Engineer: The target is an MPN domain-containing protein from an Actinomycetes bacterium, with the sequence MTLRIRADIVTKILEQSRAEYPDECCGVILGPEGSDSAVELKPMINAAHSPTFYEFDSKDLLALYRELDEKSKEIVVVYHSHTETQAYPSRTDIAYASEPNAHYVLVSTRKEIAPETEFRSYRIIDGEVTEEPVEIITTP

The starting minibinder is MFRNSPEKREVIREILDRFDELIDYVPNSGAFQHLVFSLFREARNSSPEDIRREAEEKFEELKKSQ

Here is the predicted structure of the unmutated complex.
């Protein structure tokens, strides 16, 4: 499985992660139902306000699910940043990965970030983590 | 979300409305997020009646975590 993602979306996620540092940033990327097309970036507030943990604000999360229903969208990507560790999901991240069809993207904002080494995508199914390739595309 | 199942869409809307009523009652965003994600994951493979029953169970669990 491969995550195909536009370069401008990757850039915006990296910008968000740097802007939120020293806190973890988080968000989702939406697409049409059934498409697996990561096309609509939705940055979200980290309600934990923490450099080591993220969580979505409860009202924002409900609003998101209402939008998915009303607009026939799905969550294609769930992403967050790590501030001092590599871009790999923690035990907590794995336990809370409740969207098995989603791509789980991690970015690391530790001292120096190289996009190809610190922007990674995973499938997390029943607690099992599998890294997948990321194909950065420049067309819509 | 469940555009091919009108009955499920109606139940899901009822559940979202119920969460809106409960949200100010719930002090822990992490527990709330886990509950929401797990419920909607299960809904994909459940009947409308099972979704309602599962939602009620989750709401009761949420209340007990107070």
């Amino acid at each position: 499985m491969t995550l195909r993602i536009r370069a401008d979306i990757v850039t915006k996620i990296l910008e968000q992660s740097r802007a939120e540092y020293p806190d973890e940033c988080c968000g989702v990327i939406l697409g049409p139902e059934g498409s697996d097309s990561a096309v609509e970036l939705k940055p979200m507030i980290n309600a934990a306000h923490s450099p080591t943990f993220y969580e979505f604000d409860s009202k924002d999360l409900l609003a998101l699910y209402r939008e998915l229903d009303e607009k026939s969208k799905e969550i294609v990507v769930v992403y967050h940043s790590h501030t001092e560790t590599q871009a790999y999901p923690s035990r907590t991240d794995i336990a809370y990965a409740s969207e098995p069809n989603a791509h789980y993207v991690l970015v690391s904002t530790r001292k120096e970030i190289a996009p190809e080494t610190e922007f990674r995508s995973y499938r997390i199914i029943d607690g099992e983590v599998t890294e997948e390739p990321v194909e950065i595309i420049t067309t819509p | 979300m469940f555009r091919n199942s009108p009955e499920k869409r109606e139940v899901i809307r009822e559940i979202l409305d119920r969460f809106d009523e409960l949200i100010d009652y719930v002090p822990n965003s992490g527990a709330f997020q886990h509950l929401v994600f797990s419920l909607f994951r299960e809904a994909r493979n459940s009947s409308p009646e099972d979704i309602r029953r599962e939602a009620e169970e989750k709401f009761e669990e949420l209340k007990k975590s107070q």

Analyst: The structures and binding effects here, however plausible, are computed rather than measured.

Engineer: What does F2N/S29I do to the binder?

Analyst: Loop residue F2 grazes target E33, and S29, in helix 2, rests against target E55. The mutant scores below the starting design. It has no reliable modelled pose, so contacts cannot explain why.

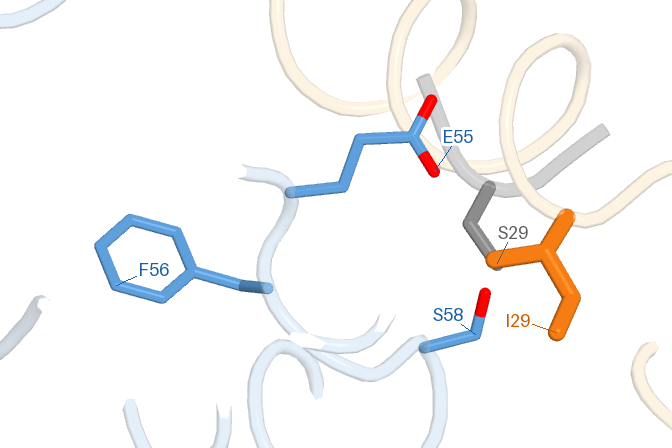
S29I beside target E55, F56 and S58, with the old side chain gray, the new one orange and target residues blue. In every panel, a dashed line is a polar contact in that particular model; some don't hold up in repeat predictions, and the text doesn't count them.

Engineer: How about R3E/R9L/F32I?

Analyst: Binder R3 and R9 form salt bridges with target E33 and D69, respectively, while F32 lies against target S58 and L62. Predicted affinity falls. The pose is uncertain, but removing positive charge opposite acidic residues could contribute.

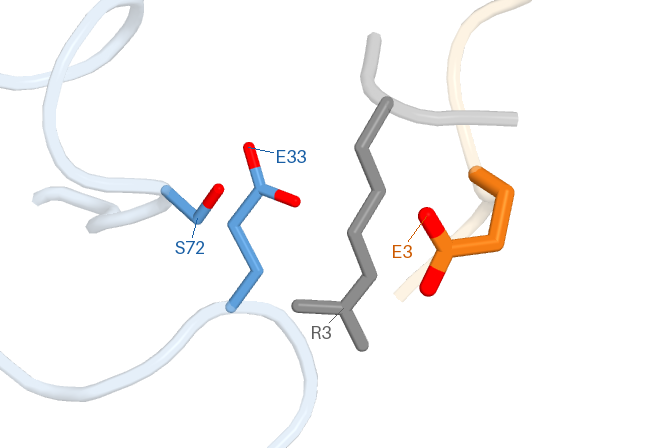
R3E near target E33 and S72, with the mutant overlaid on the earlier pose.

Engineer: And M1Q/F40M?

Analyst: The binder's terminal M1 touches target Y65 and D69, and its backbone hydrogen-bonds to target E33. F40, in helix 2, leans on Y65. The pair is predicted to be strongly beneficial and becomes the running best. Q1 makes no lasting contact, while M40 keeps Y65. Binder G30 loses its backbone bond to target E55, but S29 and Q33 gain hydrogen bonds there, and Q33 also bonds to target S58. Helix 2 may settle better, though neither mutation can be credited alone.

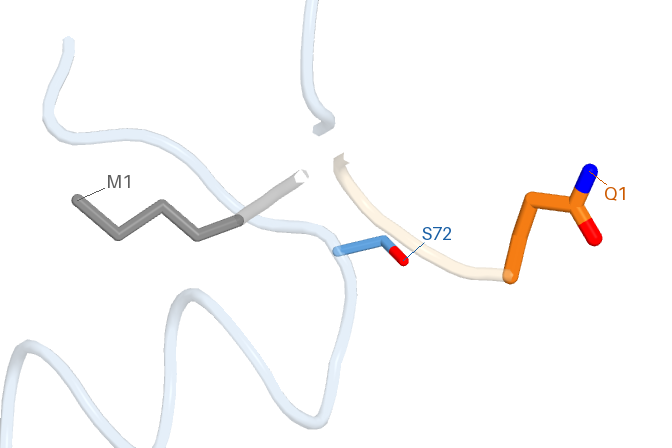
M1Q near target S72, with the old binder overlaid on the new pose.

Engineer: What happens with D20E/R44H?

Analyst: Both binder residues make salt bridges, D20 with target R66 and R44 with target E99. The calculation disfavors the mutant. E20 keeps its bridge, whereas H44 hydrogen-bonds to E99 and touches target P100. Binder Q33 also loses its bonds to target E55 and S58. A mostly uncharged histidine may be a poorer partner for glutamate.

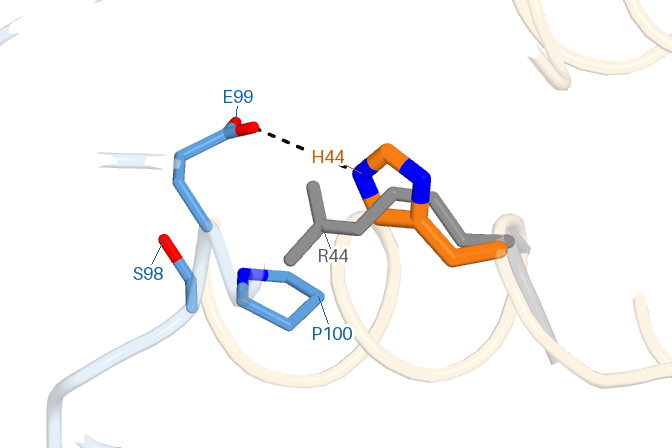
R44H beside target S98, E99 and P100, with the old binder overlaid on the new pose.

Engineer: Where does F32Y/Q33V land?

Analyst: In helix 2, F32 covers target S58 and L62, and Q33 hydrogen-bonds to target E55, S58 and the F56 backbone. The mutant scores far below the running best. Y32 keeps the same neighbors, but V33 only touches target L61. Valine's side chain cannot hydrogen-bond, which probably accounts for some of the loss.

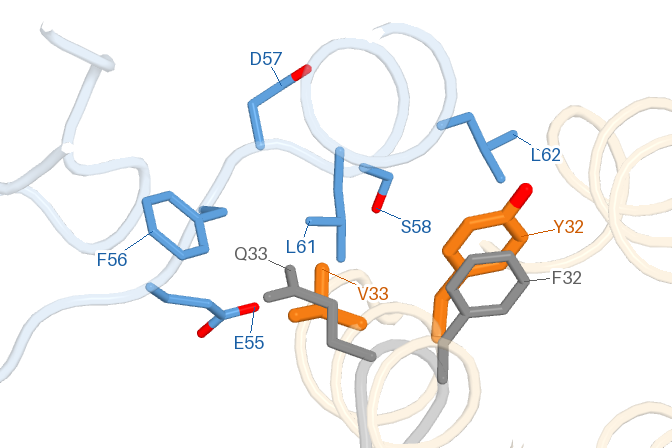
Q33V and F32Y among target E55, F56, S58, L61 and L62.

Engineer: What about I12Y/M40V?

Analyst: I12, in helix 1, brushes target D69, and M40 sits against target Y65. This is expected to be a much weaker binder. Y12 makes only glancing contact, V40 loses Y65, and binder S29 and Q33 lose their bonds to target E55. Valine may be too short to reach the ring.

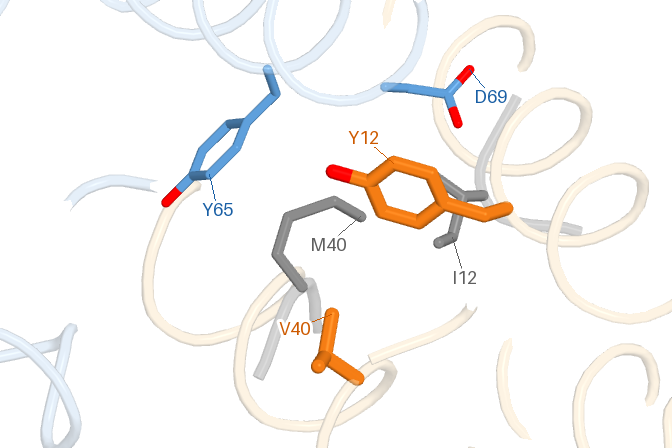
I12Y and M40V near target Y65 and D69.

Engineer: How does R9Q/L16G fare?

Analyst: Both lie in helix 1, where R9 pairs with target D69 and L16 nestles against target Y65 and R66. Predicted affinity falls sharply, and no dependable pose emerges. Glutamine removes a charge, while glycine removes a hydrophobic side chain and tends to destabilize helices, so either could be responsible.

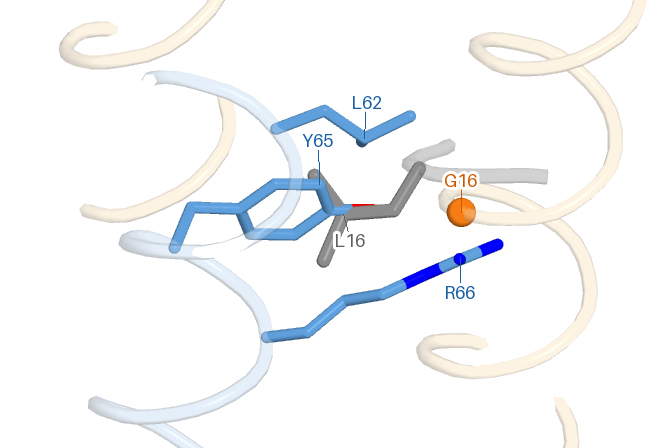
L16G opposite target L62, Y65 and R66.

Engineer: And F2H/F19W/H34W?

Analyst: Binder F2 has no persistent partner, F19 contacts target L62, and H34 contacts target Y96. The combination is predicted to be strongly deleterious. The tryptophans might crowd the interface, but with the pose unresolved that is a guess.

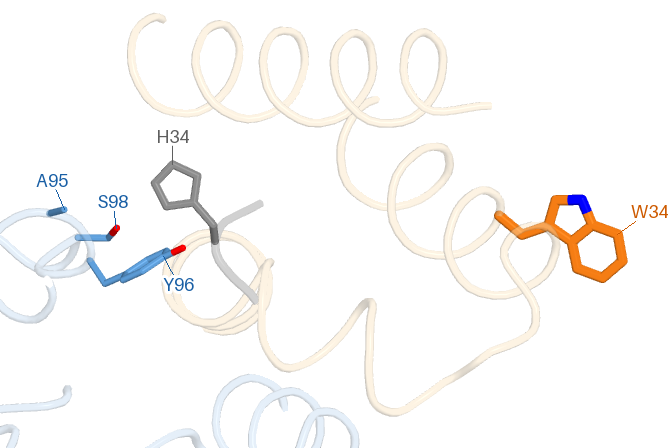
H34W near target A95, Y96 and S98, with the mutant overlaid on the earlier pose.

Engineer: What comes of Q1T/S29Y?

Analyst: Binder Q1 holds nothing on the target, while S29 hydrogen-bonds to target E55. The calculation strongly disfavors this mutant. T1 stays unengaged, Y29 lies against E55 without bonding, and binder Q33 loses its bonds to target E55 and S58. As with isoleucine earlier, a larger residue at 29 may fit this polar patch poorly.

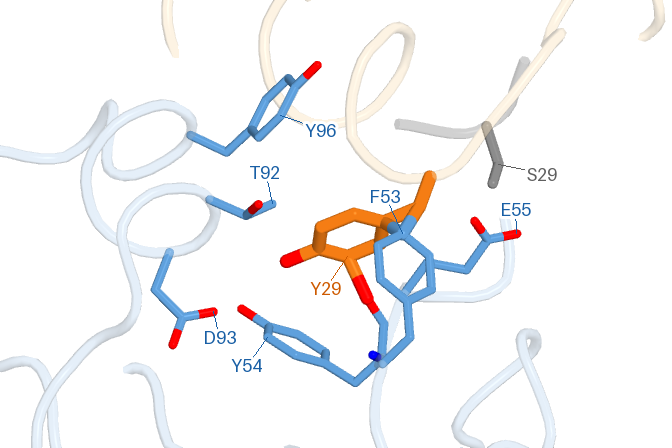
S29Y among target F53, Y54, E55, D93 and Y96, with the old binder overlaid on the new pose.

Engineer: How about R9Q/F19I?

Analyst: Binder R9 bridges to target D69, and F19 rests on target L62. Predicted affinity drops steeply. Q9 lets go of the target, while I19 keeps L62. Other helix 1 residues gain contact with L62 as binder F32 loses it, and binder Q33 loses hydrogen bonds. The missing salt bridge and altered packing are both plausible causes.

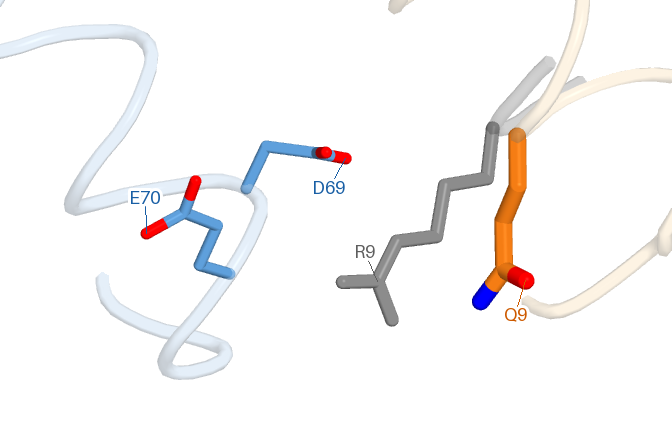
R9Q near target D69 and E70.

Engineer: What does R13Y/F32L do?

Analyst: R13, in helix 1, also forms a salt bridge with target D69, and F32 covers target S58 and L62. The mutant scores well below the running best, by a large margin. Y13 hydrogen-bonds to D69 without offering a charge, L32 disengages, and binder V36 loses target L61 and L62. Leucine may not fill the space that the ring occupies.

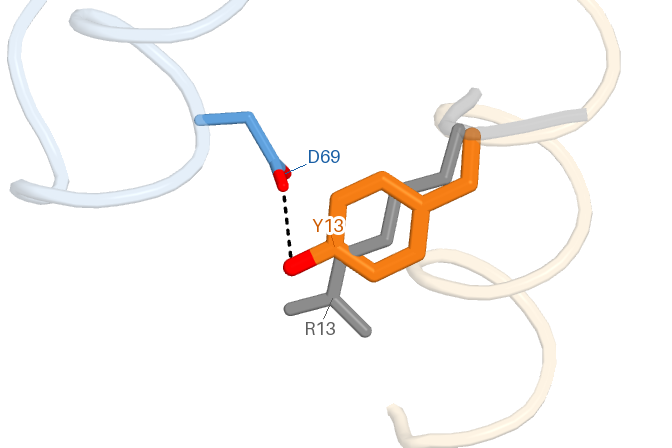
R13Y beside target D69.

Engineer: And F2N/F37Y?

Analyst: Binder F2 remains unengaged, while F37, in helix 2, touches target F56, L61, Y65 and S98. Predicted affinity rises, making this the running best. N2 has no stable contact, and Y37 keeps those neighbors except F56. The contacts do not explain the gain, though both mutations add polarity, which could suit positions open to water.

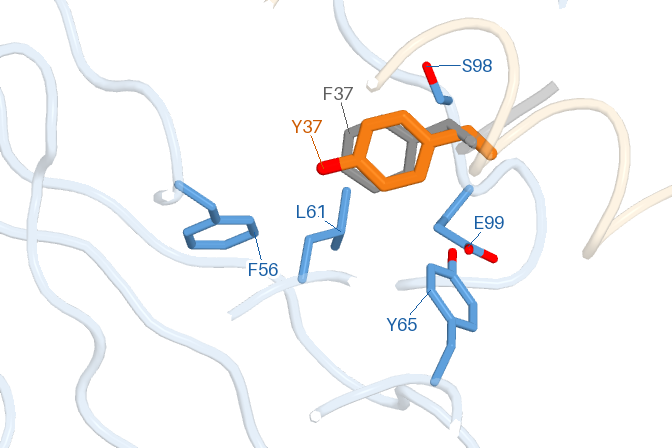
F37Y among target F56, L61, Y65, S98 and E99.

Engineer: What happens with Q33S/R44L?

Analyst: Binder Q33 hydrogen-bonds to target S58 and the F56 backbone, and R44 pairs with target E99. The mutant is expected to bind much more weakly. Its placement is uncertain, but serine may be too short for those bonds, and leucine cannot form a salt bridge.

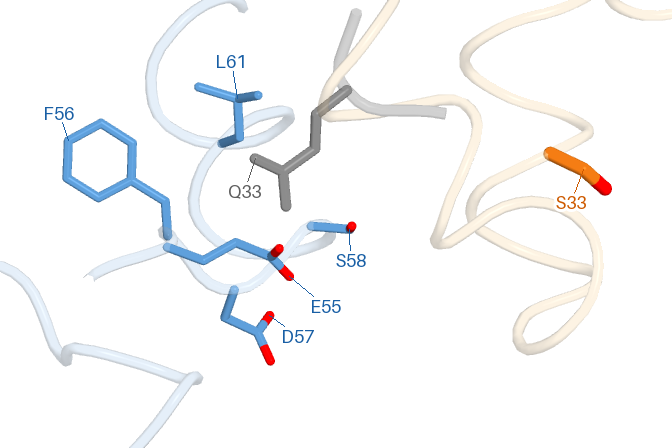
Q33S near target E55, F56, S58 and L61, with the mutant overlaid on the earlier pose.

Engineer: Where does I23V/G30T/Q33N land?

Analyst: I23, in helix 1, touches target S58 and K59. G30 has no regular partner, and Q33 bonds to target S58 and the F56 backbone. The calculation favors this mutant, which becomes the running best. V23 adds target L62, T30 hydrogen-bonds to target E55 and touches target Y96, and N33 preserves the bonds to S58 and F56. Threonine's hydroxyl and methyl plausibly suit an acid beside a ring, though its contribution is not isolated.

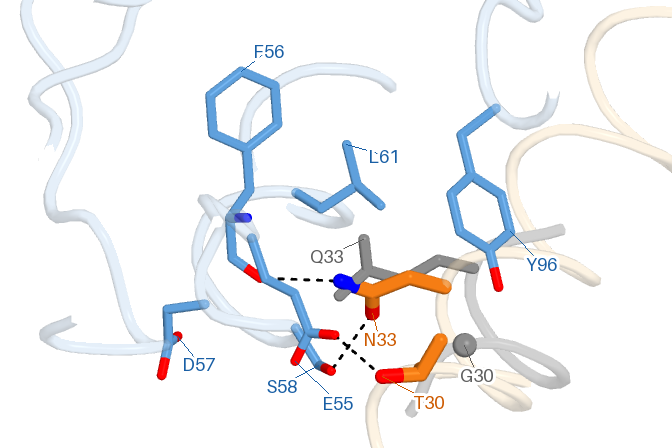
Q33N and G30T among target E55, F56, S58, L61 and Y96.

Engineer: How does D17S/D20E/V36I fare?

Analyst: D17 and D20, in helix 1, both bridge to target R66. V36, in helix 2, meets target L61, L62 and Y65. The mutant is predicted to be neutral and is not kept. S17 hydrogen-bonds to R66, E20 retains its bridge and adds L62, and I36 keeps valine's neighbors. The chemistry is largely conserved, which may explain the tolerance.

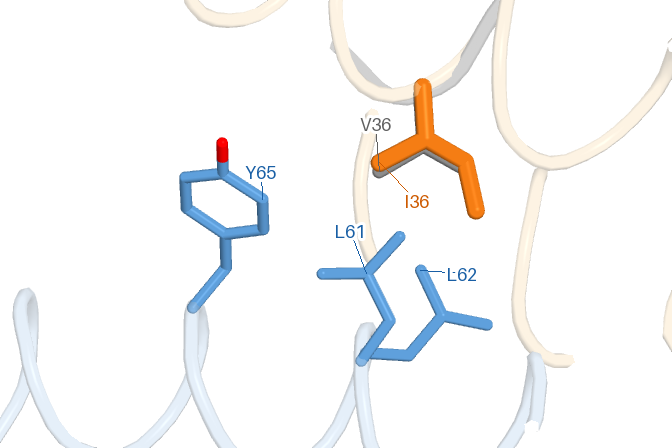
V36I beside target L61, L62 and Y65.

Engineer: What about F32L/N33V?

Analyst: Binder F32 lies across target S58 and L62, and N33 bonds to target S58 and the F56 backbone. This is predicted to be deleterious. L32 again loses contact, while V33 touches target S58 and L61 without hydrogen bonding. Both losses echo earlier mutants, suggesting that the ring and the amide are useful.

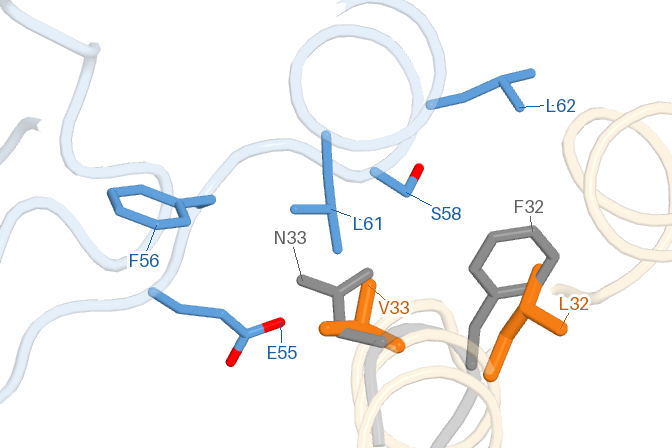
N33V and F32L among target E55, F56, S58, L61 and L62.

Engineer: And H34Q/R41Q?

Analyst: In helix 2, H34 leans on target Y96 and R41 on target P100. Predicted affinity is essentially unchanged, so the running best stands. Each glutamine keeps the same partner, suggesting that these contacts need neither a ring nor a charge.

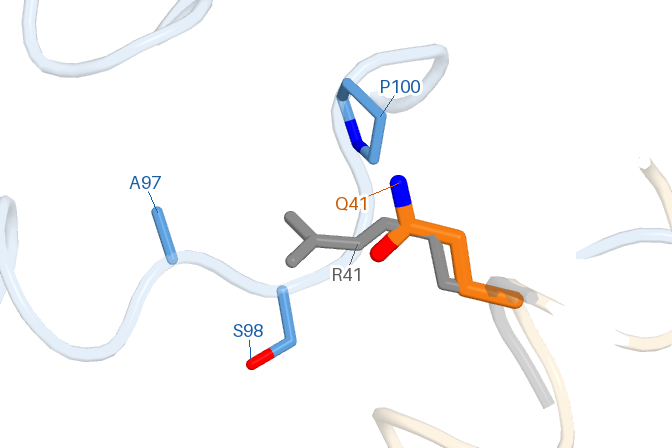
R41Q near target A97, S98 and P100.

Engineer: What comes of D17S/D20E/F32M?

Analyst: The binder's aspartates pair with target R66, and F32 covers target S58 and L62. The mutant scores below the running best. S17 and E20 engage R66 as before, but M32 only skims its neighbors, and binder Y37 loses target Y65. Since D17S/D20E is tolerated alongside V36I, F32M is the likelier cause, perhaps because methionine lacks the ring's broad face.

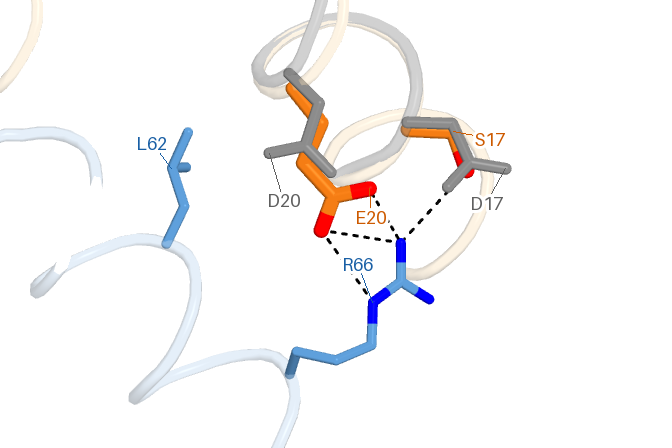
D20E and D17S beside target L62 and R66.

Engineer: How about N4Q/R13K/M40I?

Analyst: Loop residue N4 grazes target E33, R13 bridges to target D69, and M40 touches target Y65. The mutant scores about level with the running best and is not adopted. Q4 is unengaged, K13 only brushes target R66 and D69, and I40 keeps Y65. The bridge from 13 seems dispensable here, perhaps because lysine preserves the charge.

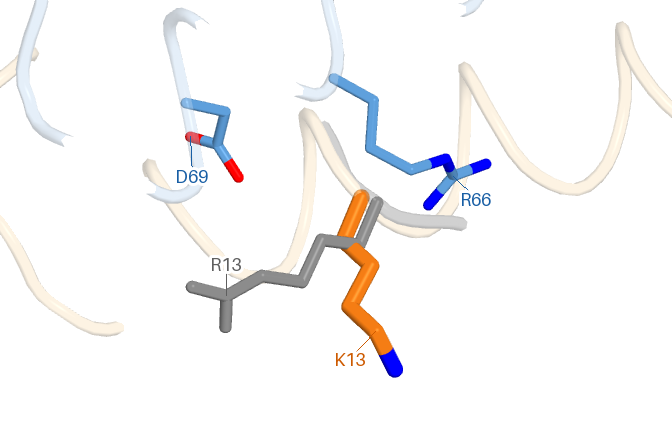
R13K near target R66 and D69.

Engineer: Which design is best overall?

Analyst: The one carrying M1Q/F2N/I23V/G30T/Q33N/F37Y/F40M. It has a confidently modelled interface and is expected to bind far more strongly than the starting design. Its sequence is QNRNSPEKREVIREILDRFDELVDYVPNSTAFNHLVYSLMREARNSSPEDIRREAEEKFEELKKSQ

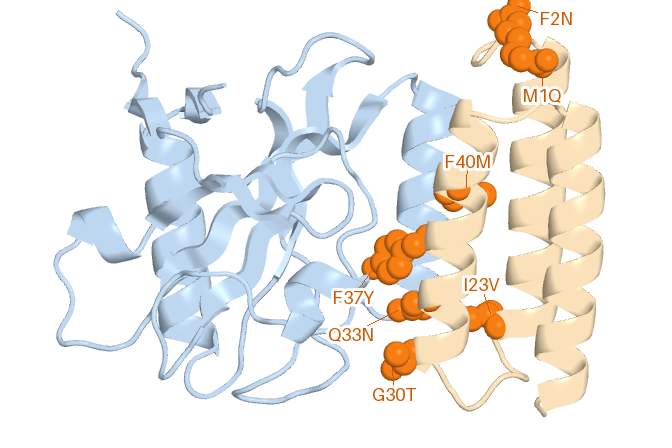
The final complex, with the target pale blue, the binder pale orange and side chains that differ from the start as orange spheres.

Engineer: What does this target want from a binder?

Analyst: The predictions favor a hydrophobic center over target L61, L62 and Y65, supplied by binder L16, F19, V23, F32, V36, Y37 and M40. Every mutant replacing F32 is disfavored, though each carries other mutations. Position 36 accepts valine or isoleucine, and 40 accepts methionine or isoleucine.

Beside that center, they favor small hydroxyl residues at binder 29 and 30 for target E55, and an amide at 33 for target S58 and the F56 backbone. Around the rim, they favor complementary charges: binder R9 and a basic residue at 13 toward target D69, an acid at 20 toward target R66, and R44 toward target E99. Binder positions 17, 34 and 41 appear more forgiving.

With the caution that mutations come in groups, the predictions argue against bulk at 29, glycine at 16, tryptophans at 19 and 34 together, valine or serine at 33, valine at 40, and removing the arginine at 9 or 44.